# Mutational analysis of a nanobody designed against a Nitrospira cupredoxin-like protein

The target was an EfeO-type cupredoxin-like domain-containing protein from Nitrospira, of which the sequence used may represent a single domain. The site comprised a surface of strands and the adjoining loops, and the binder was a 112-residue nanobody (VHH).

Target sequence: MRFPAAHRAIRSAGLCIGAGLLAACAAVSPGTDSVPTHHIQIQNGVTPQRLDVHVGDEIRWHNLRSEPVKISLLSHLSGSGVSCQTGFSSFGSLDDTATIPPNGYVSLCFSQAGSIQYNVWLNLDDPLRSMTPTARIVVSTRPT

Starting nanobody sequence: EVQLVESGGGLVQAGGSLRLSCVASGITVSTAVLAWYRQPPGNERDWVATIWKGETRYADSVKGRFTVSRDNAKNTLYLQMNSLEPEDTATYYCWDFFNSIWGQGTLVTVSS

Folding the sequences together gives this model.
Amino acid sequence: MRFPAAHRAIRSAGLCIGAGLLAACAAVSPGTDSVPTHHIQIQNGVTPQRLDVHVGDEIRWHNLRSEPVKISLLSHLSGSGVSCQTGFSSFGSLDDTATIPPNGYVSLCFSQAGSIQYNVWLNLDDPLRSMTPTARIVVSTRPT
Amino acid sequence: EVQLVESGGGLVQAGGSLRLSCVASGITVSTAVLAWYRQPPGNERDWVATIWKGETRYADSVKGRFTVSRDNAKNTLYLQMNSLEPEDTATYYCWDFFNSIWGQGTLVTVSS
Repeated sequence: MRFPAAHRAIRSAGLCIGAGLLAACAAVSPGTDSVPTHHIQIQNGVTPQRLDVHVGDEIRWHNLRSEPVKISLLSHLSGSGVSCQTGFSSFGSLDDTATIPPNGYVSLCFSQAGSIQYNVWLNLDDPLRSMTPTARIVVSTRPT
Repeated sequence: EVQLVESGGGLVQAGGSLRLSCVASGITVSTAVLAWYRQPPGNERDWVATIWKGETRYADSVKGRFTVSRDNAKNTLYLQMNSLEPEDTATYYCWDFFNSIWGQGTLVTVSS
């Protein structure tokens, strides 16, 4: 299963009309980063263990440990169910696992509503004793 | 190519026992990190047990009733399930941690 190739959609432009000026486009708040990003922290466990998001939101898993960790989704990902990813691919195909480097992150955007459970292994040198409790992401449709 | 093939599922009455097998190819069971997961009907997969280097950990819901073992000569992982309850009804999967490979699963049905 593969991601659709490209969707580097760039923000639509806010147009700064600065006749002259510099009128301080800096005074205009750039509130055009419209896709919410939700952050999950991995250190001694996963926080939060339940995350509620909407379709299209970005979820980032941040590895706060000094060692790599591995995340495994308990649901099979399909290319039609995911609209963005970082770190969940192998040879151009979508995977349901990712290894997160120290102080790095991986991310997904889900394009379908549902519930996704996952585990994280905090120490790849001792996988038996380092699996976190099952955590959950609940993806809801946006209100129209 | 790594493959995991589960077998041994079936219908069993509550209180009964069943042994599942997971035959591996493309990996060596004695050095792998292998797990059993299960997916109850209409629910998501739940972790059951993990084995690595002769040590095993179990989910609380199965401790004392389920035992993981392996036969290195047959490259096979086993799950011995005793004192089965209707809540143990699920498709059981074997999973390889390092290659992130699932088997196709074997259905266990526990009738009351």

Nothing was measured in the laboratory: all structures and mutational effects came from computational prediction. Residues were numbered sequentially along each chain, without an antibody numbering scheme.

In the starting model, the target loop from Leu124 to Met131 met the binder's Val33 in CDR1, Trp47 in the framework, and Thr50, Trp52, Glu55 and Arg57 in CDR2. The binder's CDR3 placed Trp95, Phe97 and Ser100 against the target's strand residues Lys70, Ser72, Thr97 and Trp121. Elsewhere in the binder's framework, Tyr37 rested on target Leu74, and Glu44 on target Ser115 and Gln117. Each variant was built from, and compared with, the best design up to that point, termed the parent sequence.

## I51M/F98Y/S100N

The triple variant I51M/F98Y/S100N was a better predicted binder than the starting design. In CDR3, Ser100 had formed hydrogen bonds with target Lys70 and Thr97, whereas Asn100 bonded to target Asp95 and Thr97. An asparagine amide reaches further than a serine hydroxyl and is a suitable donor for a carboxylate. The binder's residue 51, in CDR2, only grazed target Leu128 before and after mutation, and Tyr98 added a glancing contact with target Pro127 to those with Lys70 and Leu124. Although position 100 changed its contacts most, the gain could not be assigned to any one mutation. All three were carried forward.

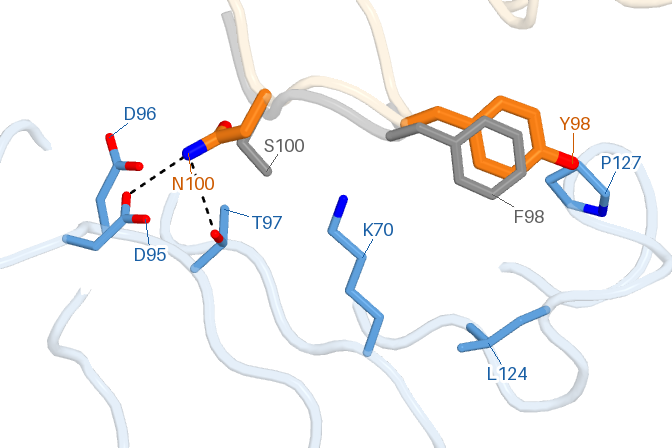
S100N and F98Y, with old side chains in gray, new ones in orange, and target Lys70, Asp95, Asp96, Thr97, Leu124 and Pro127 in blue. Throughout, dashed lines are the polar contacts of just the one model drawn; some don't hold up in repeat predictions, and the text doesn't count them.

## E55R

Computed binding went down with the CDR2 mutation E55R. The binder's Glu55 had lain against target Leu128 and formed a salt bridge with target Arg129. Arginine kept the leucine contact and found a new ionic partner in target Asp126, but it also brought a positive charge close to Arg129. The new salt bridge apparently did not make up for the one lost, and the parent sequence was retained.

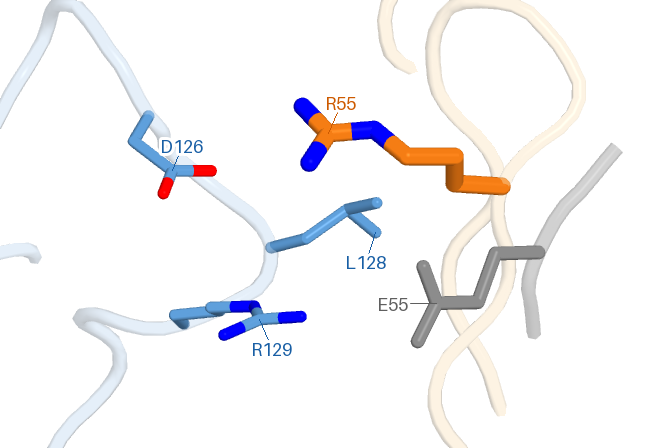
E55R beside target Asp126, Leu128 and Arg129.

## Y98L

Y98L, in CDR3, left predicted affinity essentially unchanged. The tyrosine had made only marginal contact with target Lys70, Leu124 and Pro127, and leucine merely brushed Lys70. Elsewhere, the binder's Glu44 gained a hydrogen bond to target Gln117. The result suggested that this peripheral position did not require an aromatic ring. As leucine offered no advantage, Tyr98 stayed in the parent sequence.

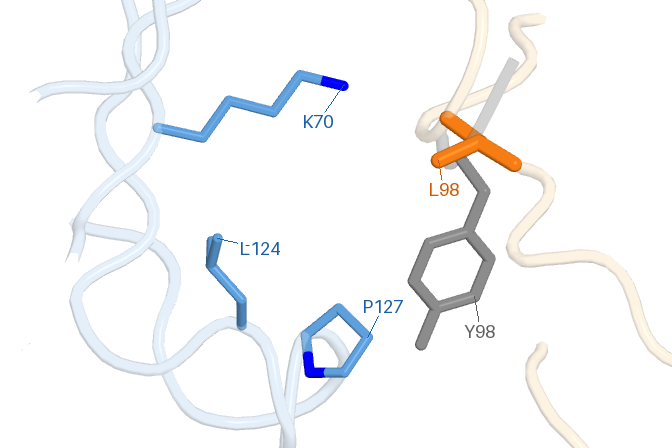
Y98L with target Lys70, Leu124 and Pro127.

## F97V

F97V was predicted to weaken binding greatly. In the parent sequence, Phe97 of CDR3 lay against target Lys70, Trp121 and Pro127, while its backbone formed a hydrogen bond with Lys70. With valine, the nanobody could not be placed reliably on the target, so no new contacts could be interpreted. A short, branched side chain probably could not cover the surface that the ring had occupied. The variant was discarded.

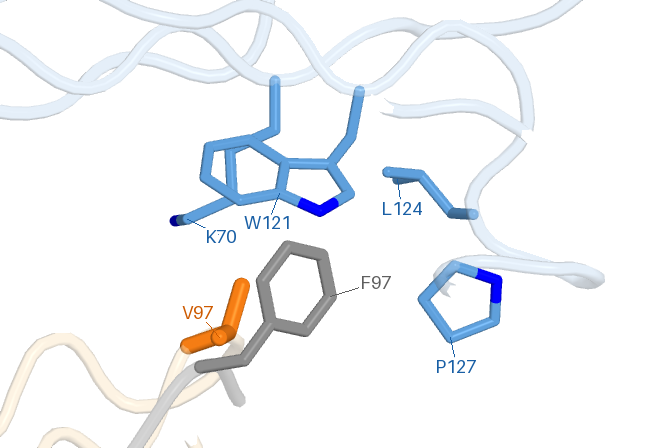
F97V with target Lys70, Trp121, Leu124 and Pro127.

## V33A

Predicted affinity increased with V33A in CDR1. Both valine and alanine sat against target Pro127, so removing two methyl groups preserved the contact. The binder's Tyr98 also settled more closely onto the same proline. The smaller side chain may have allowed the target loop to fit more snugly against the nanobody, although the contacts did not establish this. Ala33 became part of the parent sequence.

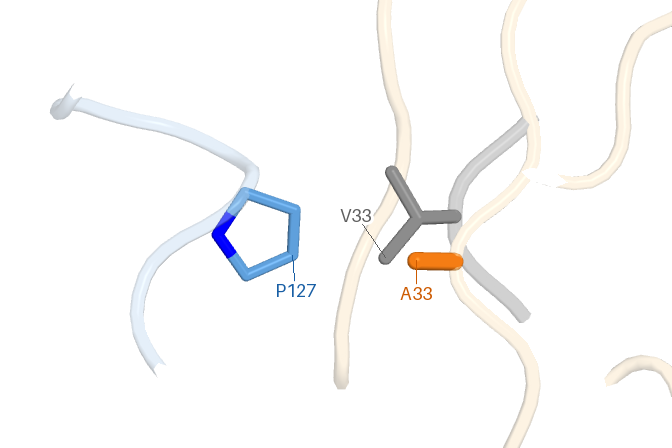
V33A next to target Pro127.

## F97W

With F97W in CDR3, computed binding went up. Tryptophan preserved the backbone hydrogen bond to target Lys70 and the packing against Lys70, Trp121 and Pro127. It also reached target Leu124, a contact that phenylalanine had made in the starting model but lacked in the parent sequence. The binder's neighbouring Tyr98 lost a hydrogen bond to the backbone of target Leu124, along with its close contact with Pro127. The larger indole presumably filled this mostly nonpolar patch well enough to outweigh those losses, and the mutation was kept.

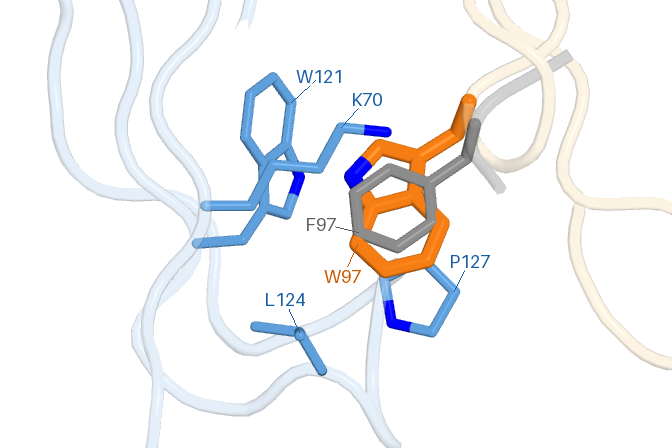
F97W among target Lys70, Trp121, Leu124 and Pro127.

## W95L

The CDR3 variant W95L was a much poorer predicted binder. The binder's Trp95 had rested on target Ser72 and Trp121, whereas leucine made no consistent contact with the target. Hydrogen bonds shifted elsewhere too: binder Tyr37 lost its bond to target Asn119, and binder Asn100 exchanged its bonds to target Asp95 and Asp96 for one to Lys70. Leucine thus appeared too small to span the gap to the strands, and its introduction may have altered how the nanobody was seated. Trp95 was retained.

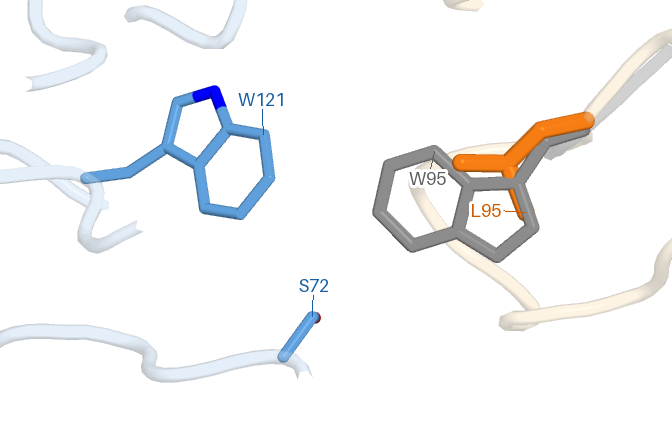
W95L with target Ser72 and Trp121.

## W95S

Predicted affinity decreased sharply with W95S. No dependable binding geometry emerged once serine replaced the indole that had met target Ser72 and Trp121. Since neither a medium-sized hydrophobic residue nor a small polar one could substitute, the position seemed to depend on the reach and flat surface of tryptophan. The parent sequence was unchanged.

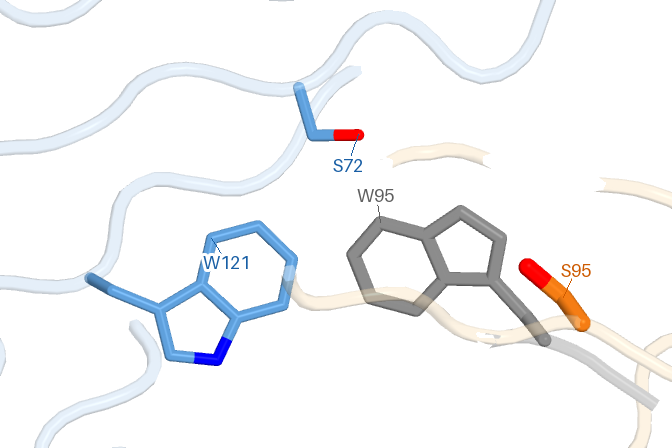
W95S alongside target Ser72 and Trp121.

## W97L

Computed binding went down steeply with W97L. Leucine kept the backbone hydrogen bond to target Lys70 and still touched Lys70, Trp121 and Pro127, but it did not reach Leu124. The wider interface also rearranged. The binder's Tyr37, Glu44 and Asn100 lost hydrogen bonds to target Asn119, Ser115 and Asp96, respectively. Meanwhile, binder Glu44 and the backbone of binder Arg45 engaged target Leu74, and binder Trp95 met target Lys70. An aliphatic side chain could therefore reach most of the same partners, but probably lacked the broad face needed to hold the original fit. The mutation was not kept.

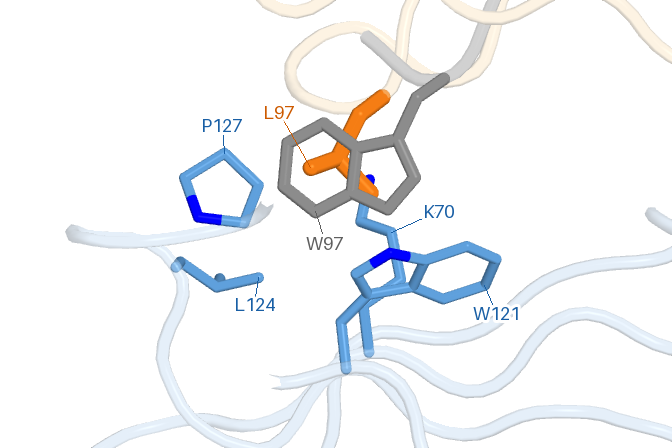
W97L with target Lys70, Trp121, Leu124 and Pro127.

## T50G

The CDR2 mutation T50G was predicted to weaken binding. Threonine had pressed against target Leu128, which glycine scarcely reached, and the binder's Glu55 also lost its contact with that leucine. Removing the side chain likely left the leucine less well enclosed, and glycine may also have made the local backbone more flexible. Thr50 remained in the parent sequence.

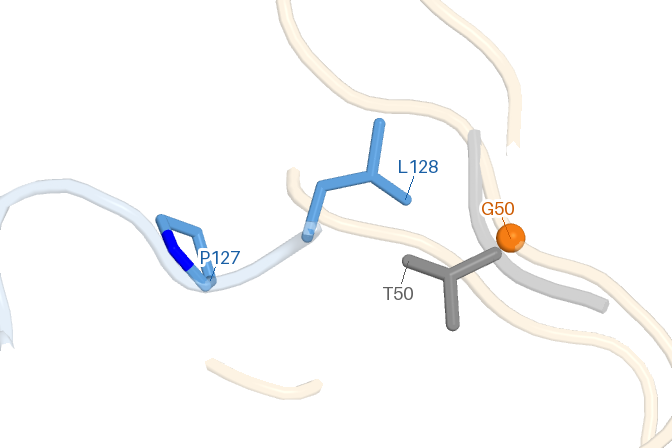
T50G near target Pro127 and Leu128.

## N100G

N100G, in CDR3, gave a poorer predicted binder. In the parent sequence, Asn100 formed hydrogen bonds with target Asp95 and Asp96 and lay against target Thr97. Glycine lost both bonds and retained only a faint contact with the threonine. This single substitution supported a role for the asparagine side chain, most plausibly as a hydrogen-bond donor to the acidic loop. It was not carried forward.

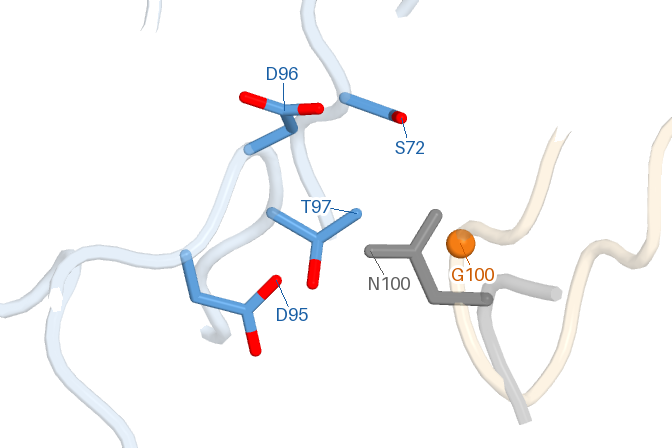
N100G with target Ser72, Asp95, Asp96 and Thr97.

## E55F

Predicted affinity decreased with E55F. Phenylalanine could not reproduce the glutamate's salt bridge to target Arg129 and, despite being hydrophobic, only skimmed target Leu128. The binder's Arg57 also lost contact with Arg129. Together with the earlier arginine substitution, this suggested that negative charge was the useful property at position 55, where glutamate was retained.

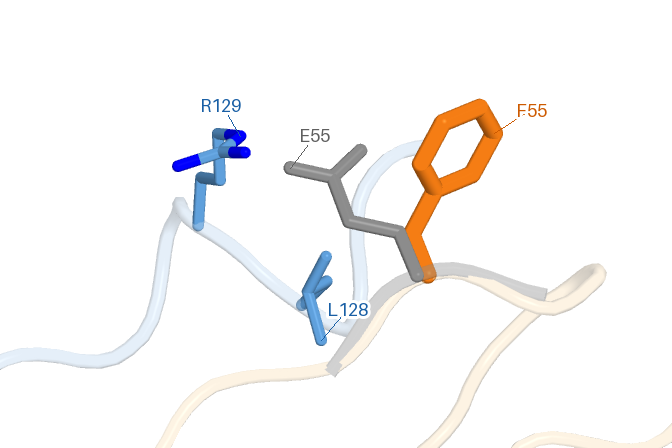
E55F beside target Leu128 and Arg129.

## E55R in the V33A/F97W background

When introduced into the parent sequence that now carried V33A and F97W, E55R was predicted to weaken binding severely. Arginine again stayed against target Leu128 and formed a salt bridge with Asp126 in place of the one to Arg129. In addition, binder Glu44 lost its hydrogen bond to target Ser115, and binder Trp52 and Arg57 lost contact with target Asp125 and Arg129, respectively. These wider losses may explain why the charge reversal cost more in this background. The variant was set aside.

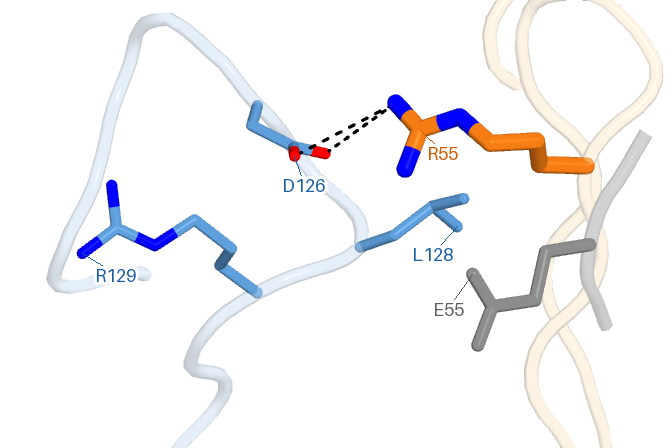
E55R with target Asp126, Leu128 and Arg129.

## A33V/W97F/N100S

The variant A33V/W97F/N100S, which restored three starting residues, was a far poorer predicted binder than the parent sequence. The binder's Val33 still met target Pro127, while Phe97 kept the tryptophan's contacts apart from target Leu124. Binder Ser100 bonded to target Lys70 instead of Asp95 and Asp96, and binder Trp52 lost contact with target Asp125. The decline agreed with the earlier results at these positions, but each reversion's share could not be separated. None was adopted.

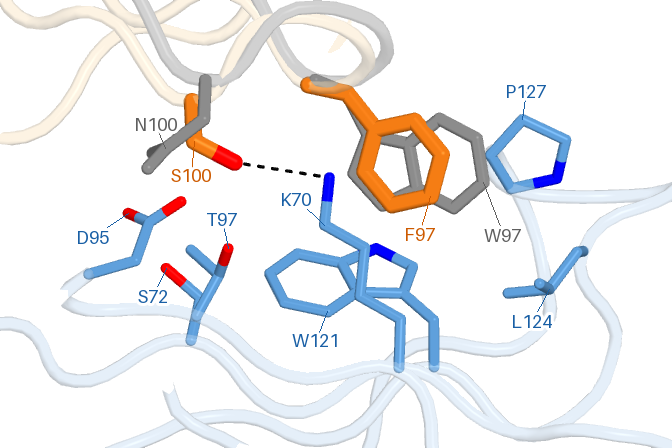
W97F and N100S with target Lys70, Ser72, Asp95, Thr97, Trp121, Leu124 and Pro127.

## W97N

W97N caused a large decrease in predicted affinity. The binder's Trp97 had spanned target Lys70, Trp121, Leu124 and Pro127, but the asparagine variant yielded no trustworthy arrangement of the complex. A small polar amide was presumably a poor match for this patch, consistent with the preference for a large aromatic residue implied by the valine and leucine variants. Tryptophan was kept.

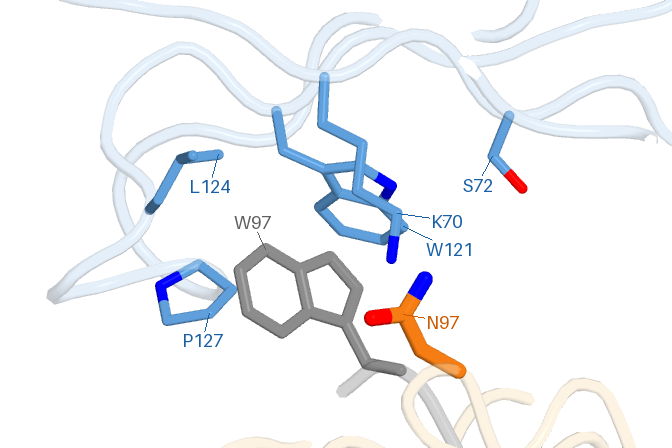
W97N with target Lys70, Ser72, Trp121, Leu124 and Pro127.

## V33A/I51M/F97W/F98Y/S100N and the requirements of the site

The best design overall carried V33A/I51M/F97W/F98Y/S100N. It was a far better predicted binder than the starting nanobody, and its interface was modelled with confidence.

Final nanobody sequence: EVQLVESGGGLVQAGGSLRLSCVASGITVSTAALAWYRQPPGNERDWVATMWKGETRYADSVKGRFTVSRDNAKNTLYLQMNSLEPEDTATYYCWDWYNNIWGQGTLVTVSS

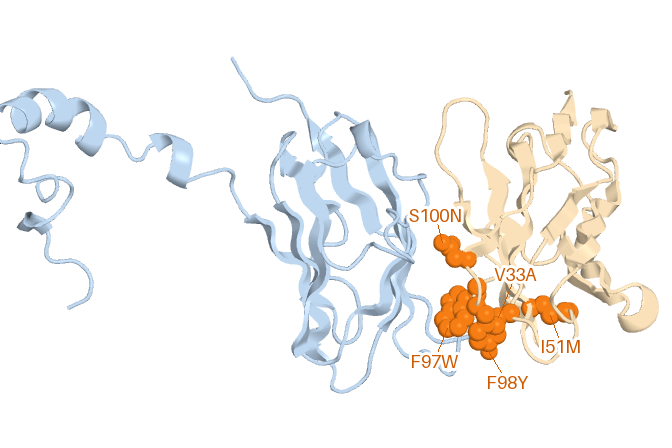
The final complex, with the target in pale blue, the binder in pale orange, and side chains that differ from the start as orange spheres.

The predictions most strongly favored large aromatic side chains at binder positions 95 and 97, both against target Trp121, with tryptophan the best residue tested at each. Around this core, they favored a small alanine at position 33 against target Pro127, threonine over glycine at 50 against target Leu128, an acidic residue at 55 paired with target Arg129, and asparagine at 100 facing target Asp95 and Asp96.

Binder position 98 tolerated leucine in the one background tested, and the effect of Met51 was never isolated. The binder's Tyr37, Glu44, Trp47, Trp52 and Arg57 also contacted the target, with Glu44 forming a salt bridge to target Arg136, but their preferences went untested. The changes to avoid, according to the predictions, were smaller non-aromatic residues at 95 or 97, loss or reversal of the negative charge at 55, and removal of the side chain at 50 or 100.